# Minibinder variants against PilT

The target is a sequence from Eubacteriaceae annotated as twitching motility protein PilT. Its site includes a helix end and loop running from I25 to G30, an arginine-rich stretch from R42 to Y51, and nearby acidic residues.

Target sequence: MVKIISGPKGSGKTKKIINIANSKINETMGEVVFINDREKYREKLNRAIRYVNADEFRISSSDILFGFLNGLIAENYDIDTIYIDNLLRICRVDNVDEINEFLSGLNNIENKYNTKFVLSVTSEKEEMVELQNAYAE

The binder has 91 residues and meets the site with its second and third helices.

Starting design: GEELQRRLEELLAEAEREFERAKEEIKRAGITDPKEIKKELIKVMNKIADKVEAALLEFGVVSLEVVRRIVRAYRKRLKPLLEAALEELLQ

Computed backbone of the complex, before any changes:
Amino acid sequence: MVKIISGPKGSGKTKKIINIANSKINETMGEVVFINDREKYREKLNRAIRYVNADEFRISSSDILFGFLNGLIAENYDIDTIYIDNLLRICRVDNVDEINEFLSGLNNIENKYNTKFVLSVTSEKEEMVELQNAYAE
Amino acid sequence: GEELQRRLEELLAEAEREFERAKEEIKRAGITDPKEIKKELIKVMNKIADKVEAALLEFGVVSLEVVRRIVRAYRKRLKPLLEAALEELLQ
């Protein structure tokens, strides 16, 4: 089940998702991947977590990101959870409505490979965006 | 080098001893919950992974990305030892 952490800029989402990832590595024998578009958080992640800077791989859309994720899983079926911080910024879109097919694709990956996803989404509006899992039919 | 490789092989032997020690401690403590057993064994695996990182740094491997890649690979090598210990304790 895809999990989404949402909130306004500066609400502590990056710190929260980093803490969750660091806790996860102590609970699994599998691999943990953390994806962000900044280098400055690399040292805050446990050494056993695979840190990916999306900008280094020129990931600039949900389609590119989806291909990248499938590539990771194709090479390593032992990935327990993939954490993606600042999803909308990585995908270069303004709101989650623009990536529904991507979210459905993640749910299909989880069903097929048992790899879990935790996503961080920034809302620049005053509202907090709470998203249910988006399942593909 | 050969010295780094020998050090890493010594850490693998240490890992085997640490898993044996953890099995005895789990038995002595009467821990039978599979989740608790797995959690204790994962602590051993991660402790050895920390020592691998320290050894890489002592031998002058300065690229953080290279160090982390080797640590992840070594952690994966320890997984069969953990699984064997878990299987034995759950019998």
């Amino acid at each position: 089940m895809v999990k989404i952490i949402s909130g306004p800029k500066g609400s502590g989402k990056t710190k929260k998702i980093i803490n969750i990832a660091n806790s996860k590595i102590n609970e699994t024998m599998g691999e943990v991947v953390f994806i962000n578009d900044r280098e400055k958080y690399r040292e805050k992640l446990n050494r056993a977590i695979r840190y990916v800077n999306a900008d280094e791989f020129r990931i600039s859309s949900s389609d590119i990101l989806f291909g990248f994720l499938n590539g990771l899983i194709a090479e390593n079926y032992d990935i327990d959870t993939i954490y993606i911080d600042n999803l909308l910024r990585i995908c270069r879109v303004d709101n989650v409505d623009e990536i529904n097919e991507f979210l459905s694709g993640l749910n299909n990956i989880e069903n097929k490979y048992n790899t879990k996803f935790v996503l961080s989404v920034t809302s620049e509006k005053e509202e907090m965006v709470e998203l249910q899992n988006a399942y593909a039919e | 080098g050969e010295e780094l490789q020998r050090r890493l092989e010594e850490l693998l032997a240490e890992a085997e001893r640490e898993f044996e020690r953890a099995k005895e401690e789990i038995k002595r403590a009467g821990i039978t919950d599979p989740k608790e057993i797995k959690k204790e064994l994962i602590k051993v695996m991660n402790k050895i992974a920390d020592k691998v990182e320290a050894a890489l740094l002592e031998f002058g491997v300065v690229s953080l990305e290279v160090v982390r890649r080797i640590v992840r690979a070594y952690r994966k090598r320890l997984k069969p030892l953990l699984e064997a210990a878990l299987e034995e304790l759950l019998q």

All structures and binding effects described here are computed, and none is measured. Each variant is made from the running best and compared with it, and changes always refer to binder residues.

Variant 1. The N46I mutant is predicted to bind the target about as well as the starting design. Binder N46, on helix 2, hydrogen bonds to target N26 and the backbone of target I25. Isoleucine gives up these bonds and rests against N26, while binder L64 gains contact with target E43. The new packing may offset the lost bonds. The change is not kept.

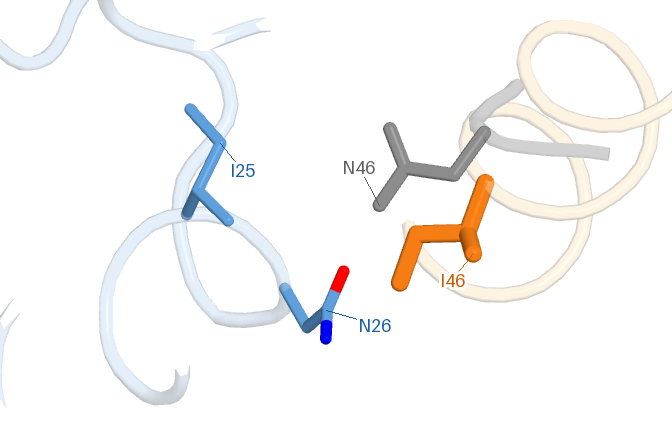
N46I beside target I25 and N26, with the old side chain in gray, the new one in orange and target residues in blue. The close-ups each come from a single predicted structure, whose polar contacts are dashed; only those that persist from model to model count as bonds in the text.

Variant 2. For K79R, the predicted verdict is neutral. Either side chain reaches from helix 3 to lie against target M29 and form a salt bridge with target D78, so the two appear to do the same job. Added contacts from binder R68 and R75 bring no clear benefit, and lysine stays.

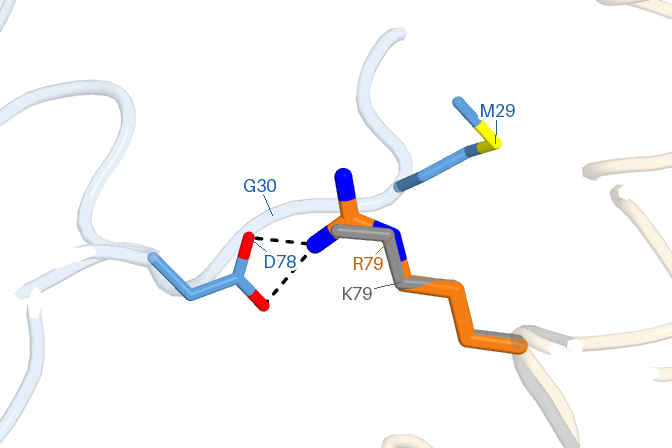
K79R with target M29, G30 and D78.

Variant 3. V71A is predicted to be neutral for binding. Valine on helix 3 touches target R47, whereas alanine has no steady partner. Other contacts shift in ways that may compensate: binder K39 gains a salt bridge with target E27, although L64 and R68 lose contacts with target R42. Valine stays.

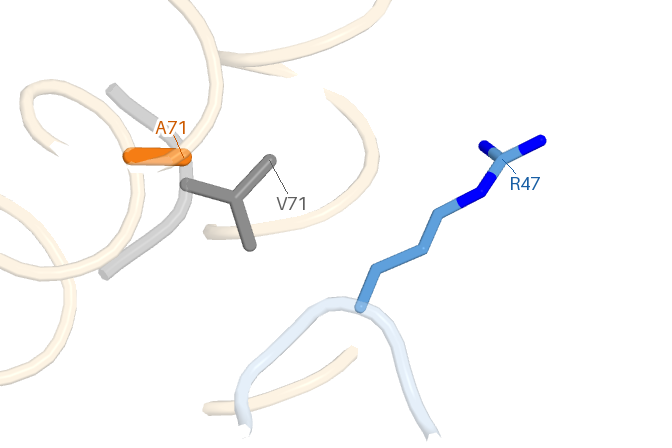
V71A next to target R47.

Variant 4. Consider E53D with E65K, a pair expected to worsen binding. Binder E53, on helix 2, forms a salt bridge with target R47, and E65, on helix 3, only grazes target R42. The variant cannot be placed reliably on the target. The shorter aspartate may reach R47 poorly, but the two effects are not separated. Neither change is kept.

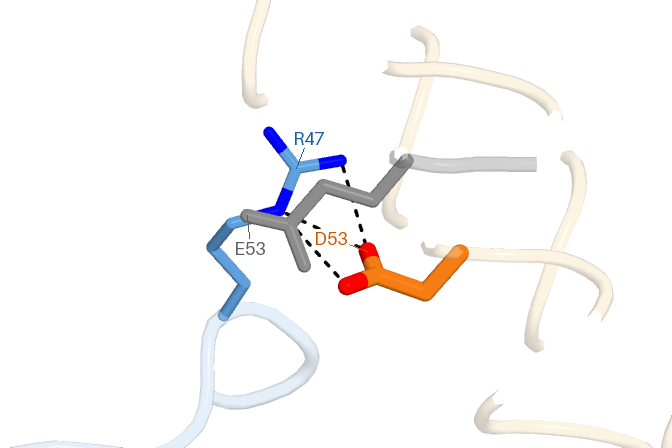
E53D next to target R47.

Variant 5. Under R75W, interaction with the target is predicted to be disfavored. Binder R75, on helix 3, hydrogen bonds to the backbone of target I25, T28 and G30. Tryptophan is bulky and has a single side-chain donor, so it probably cannot reproduce this network. No dependable bound arrangement emerges, and arginine stays.

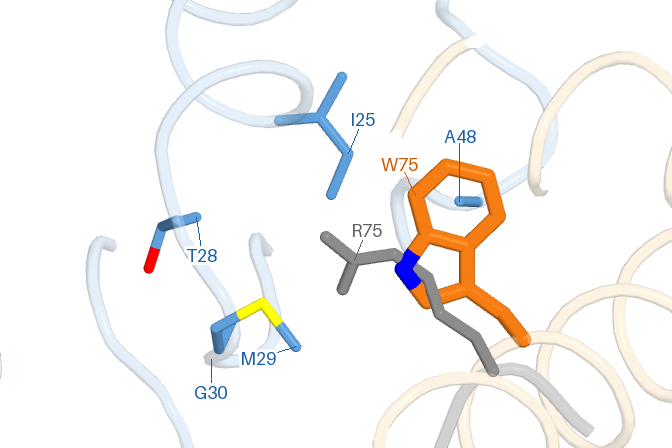
R75W among target I25, T28, M29, G30 and A48.

Variant 6. The I48F, D50E, K79R mutant is expected to bind more tightly than the running best. Binder positions 48 and 50, on helix 2, have no steady target contact before or after. R79 keeps the salt bridge with target D78 and now packs against it too, while L64 gains contact with target E43, and R68 with target L45 and Y51. Since K79R alone is neutral, the helix 2 changes may help indirectly, though the contacts do not show how. All three are carried forward.

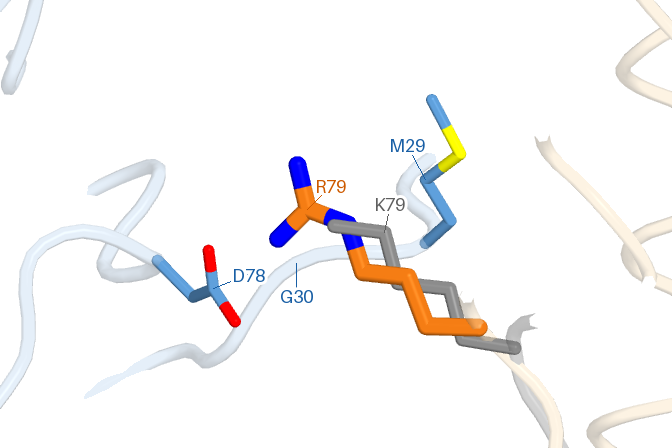
K79R with target M29, G30 and D78.

Variant 7. For L64W, V71Y and R75F together, the predicted verdict is a large loss. On helix 3, L64 lies against target R42, E43 and R47, V71 against target R47 and A48, and R75 bonds to the target's loop backbone. The aromatic rings may crowd this face, and phenylalanine cannot donate arginine's hydrogen bonds. The binding mode becomes uncertain, and the set is dropped.

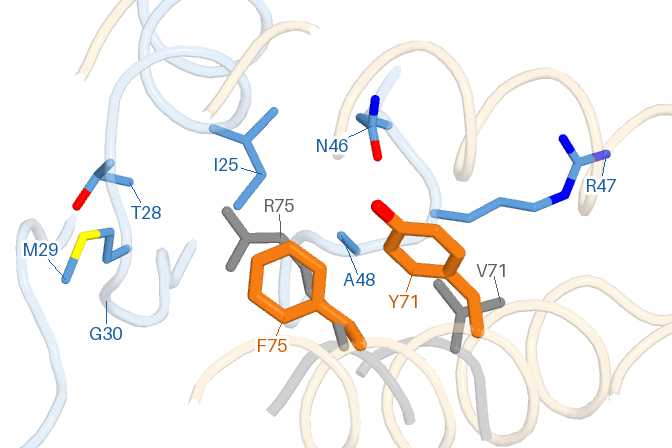
R75F and V71Y near target I25, T28, G30, R47 and A48.

Variant 8. The combination of E53Y, V67E and V71D is predicted to be very unfavorable for binding. It removes the binder's salt bridge with target R47, adds charge at position 67, which has no steady contact, and puts an acid where valine meets target R47 and A48. Burying that acid could be costly, but there is no trustworthy model of the complex to check. None is kept.

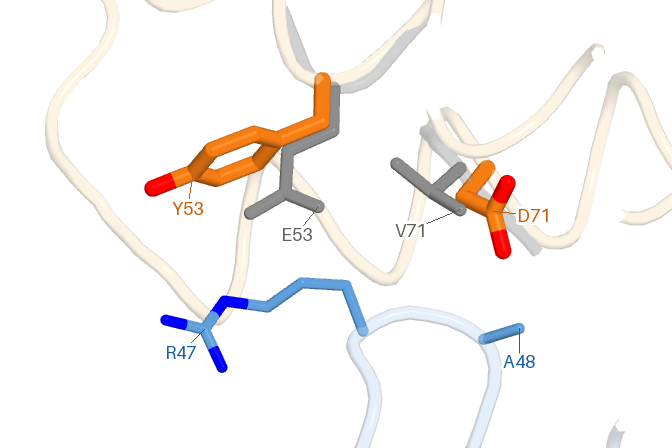
V71D and E53Y, laid onto the earlier design's pose, with target R47 and A48.

Variant 9. Consider V71F, which is expected to worsen binding sharply. Valine fits against target R47 and A48, and with phenylalanine the binder finds no convincing placement. Since alanine is tolerated here in the starting design, the likely problem is too little room for a ring. Valine stays.

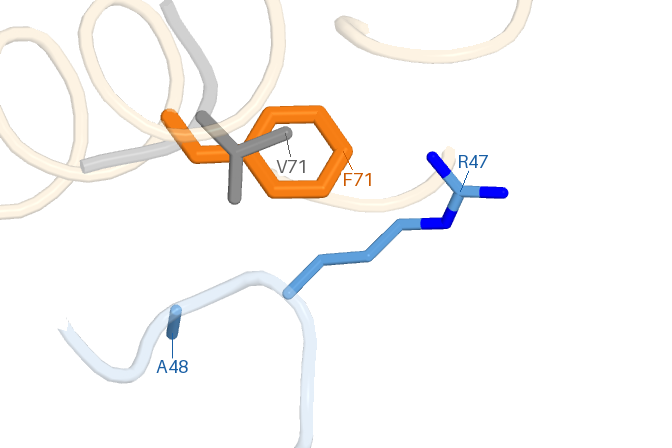
V71F beside target R47 and A48.

Variant 10. Under R79K, interaction with the target is predicted to be favored. Both residues touch target M29 and D78 and pair with the charge of D78, so the contacts do not explain the gain. The opposite swap is neutral in variant 2, which suggests that the preference depends on the surrounding sequence. Lysine is carried forward with F48 and E50.

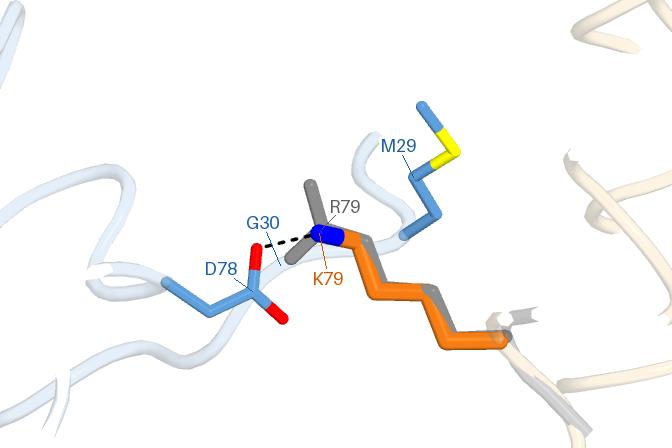
R79K with target M29, G30 and D78.

Variant 11. The R68E mutant is predicted to bind far more tightly than the running best. Arginine on helix 3 hydrogen bonds to the backbone of target R42, L45, N46 and I49, but sits close to the like charge of target R47. Glutamate instead forms a salt bridge with target R42, packs against target I49 and R50, and accepts a hydrogen bond from the backbone of target Y51. An acid appears to suit this basic patch well enough to outweigh the loss of the old bonds and of the salt bridge between binder E53 and target R47. The change is kept.

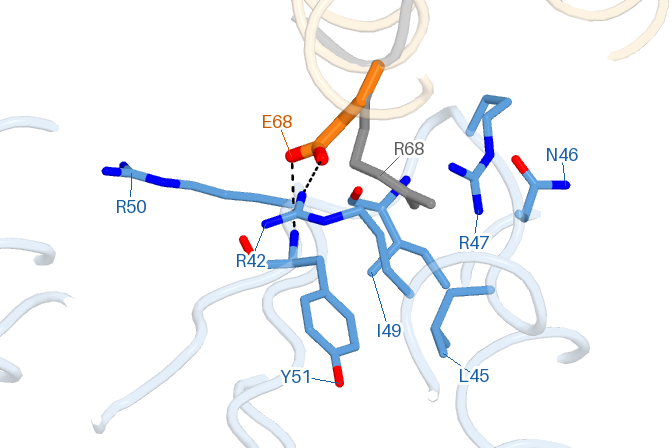
R68E among target R42, R47, I49, R50 and Y51.

Variant 12. For E68Q, the predicted verdict is a loss. Glutamine hydrogen bonds to target R42, but lacks the salt bridge and the contacts with target I49, R50 and Y51. Binder E53 regains its salt bridge with target R47 without making up the difference. As the two side chains are similar in size, the negative charge probably matters. Glutamate stays.

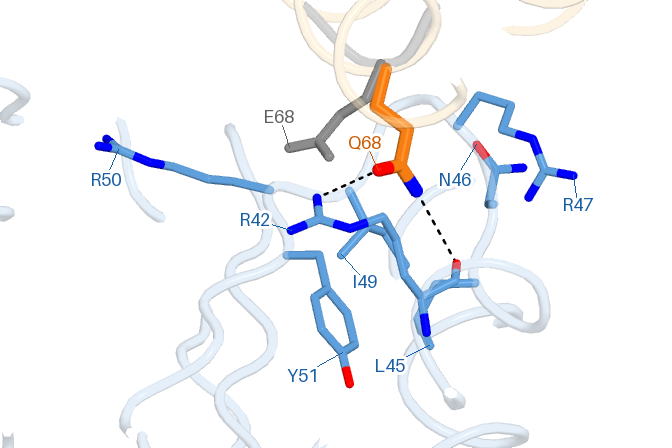
E68Q among target R42, R47, I49, R50 and Y51.

Variant 13. I42N is predicted to be strongly unfavorable for binding. Isoleucine on helix 2 packs against target E27 and T28, while asparagine offers only a hydrogen bond to the E27 backbone. Binder M45 also loses contact with target M29, although K79 and L86 make new contacts there. Nonpolar cover from position 42 seems worth more than the added polar bond. Isoleucine stays.

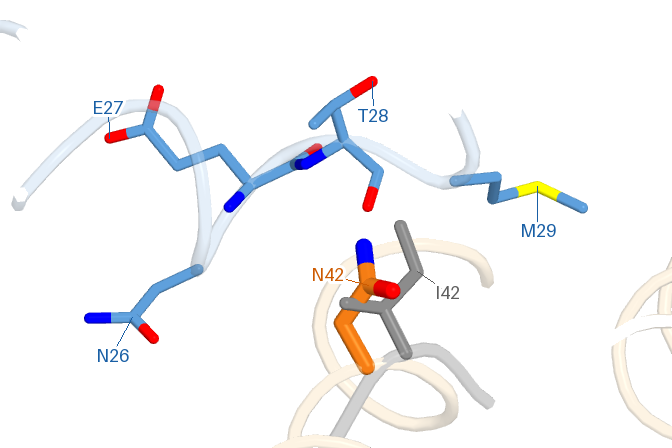
I42N beside target N26, E27, T28 and M29.

Variant 14. Consider V67Q, E68I and R72W, which together are expected to weaken binding greatly. In the running best, V67 touches target R47, E68 pairs with target R42, and R72 pairs with target E31 while lying against target A48 and R50. The variant has no well-defined bound position. Removing both charges from helix 3 is a plausible cause, though no single change can be blamed. The set is dropped.

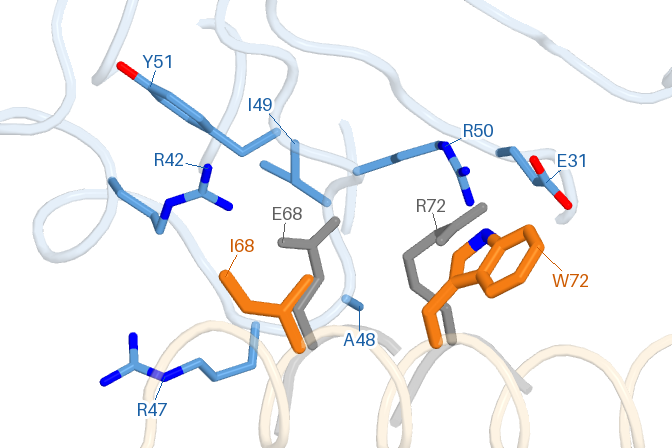
R72W and E68I near target E31, R42, A48, R50 and Y51.

Variant 15. Under R72K with E83L, interaction with the target is predicted to be heavily disfavored. Lysine keeps the charge of binder R72 but may not match its reach to target E31 or its flat packing surface. Leucine removes a charge farther along helix 3, where E83 touches target M29. The modelled complex is too uncertain to distinguish these effects, and neither change is kept.

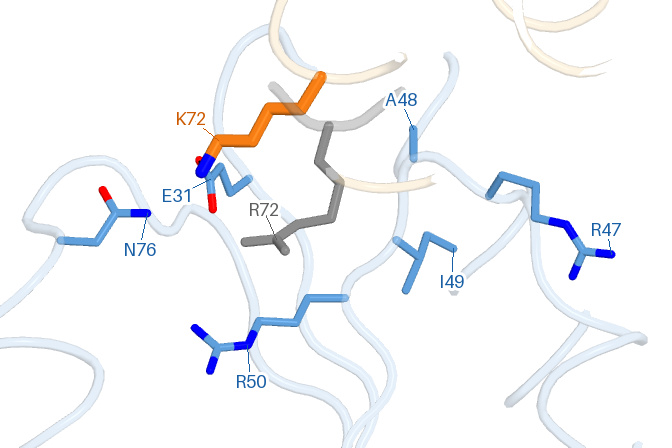
R72K near target E31, A48 and R50.

Variant 16. The N46V, E65D, R75K mutant is expected to bind far more weakly than the running best. Binder N46 bonds to the backbone of target N26, R75 bonds to that of target T28 and G30, and E65 touches target R42 near the like charge of target E56. The new contacts cannot be read reliably. Valine has no side-chain donor and lysine spans acceptors less well than arginine, so the hold on the backbone may suffer. None is kept.

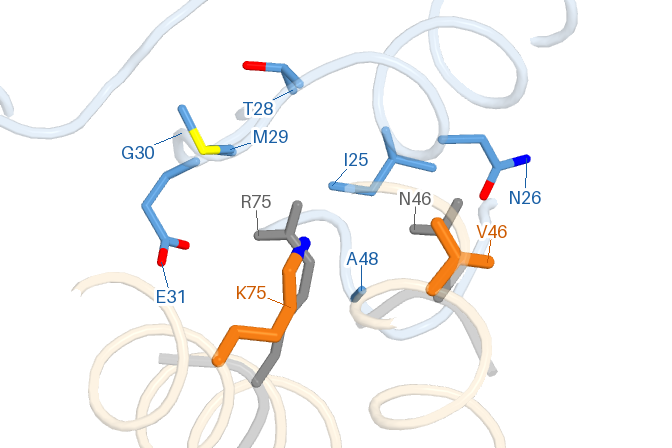
R75K and N46V near target I25, N26, T28 and G30.

Variant 17. For M45Q with E65K, the predicted verdict is a gain. On helix 2, glutamine trades methionine's packing against target M29 for a hydrogen bond to the backbone of target T28, and binder I42 picks up contact with M29. K65 replaces a likely repulsion from target E56 with a salt bridge, though it lies near the positive target R42. Either change may contribute, and E65K also appears in the losing pair of variant 4, so it is not shown to help alone. Both are kept.

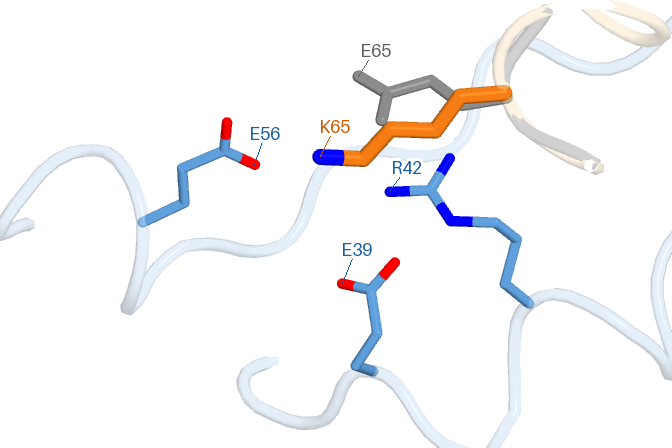
E65K with target E39, R42 and E56.

Variant 17 is the best design overall. It carries M45Q, I48F, D50E, E65K and R68E, has a confidently modelled interface, and is predicted to bind far better than the start.

Final design: GEELQRRLEELLAEAEREFERAKEEIKRAGITDPKEIKKELIKVQNKFAEKVEAALLEFGVVSLKVVERIVRAYRKRLKPLLEAALEELLQ

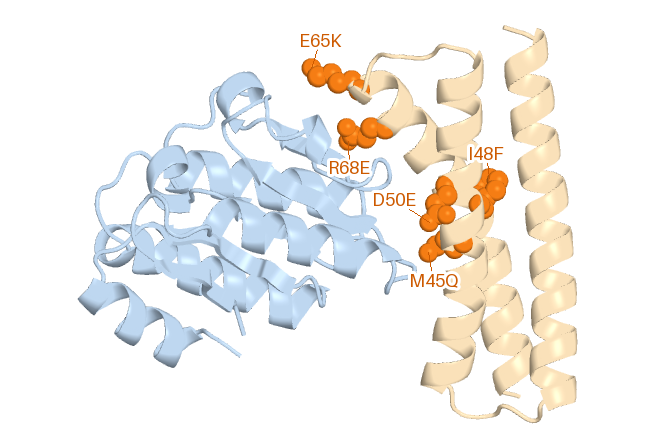
The final complex, with the target in pale blue, the binder in pale orange and side chains that differ from the start as orange spheres.

The predictions favor a binder whose third helix matches the target's charges locally. The clearest case is glutamate at 68, facing target R42, where both arginine and glutamine do worse. The favored design also places arginine at 72 by target E31 and lysine at 65 by target E56, though both are tested only in combinations, and lysine at 79 by target D78.

Along the target's I25 to G30 stretch, the predictions favor arginine at binder position 75 to bond with the backbone and a nonpolar side chain such as isoleucine at 42 to cover the loop. Glutamine fits at 45, and position 46 tolerates either asparagine or isoleucine. Binder F48 and E50 appear useful as a pair without steadily touching the target. Position 71 is best kept small and nonpolar against target R47 and A48. The predictions argue against aromatic rings at 71 or 75, a small polar residue at 42, and removing the negative charge at 68.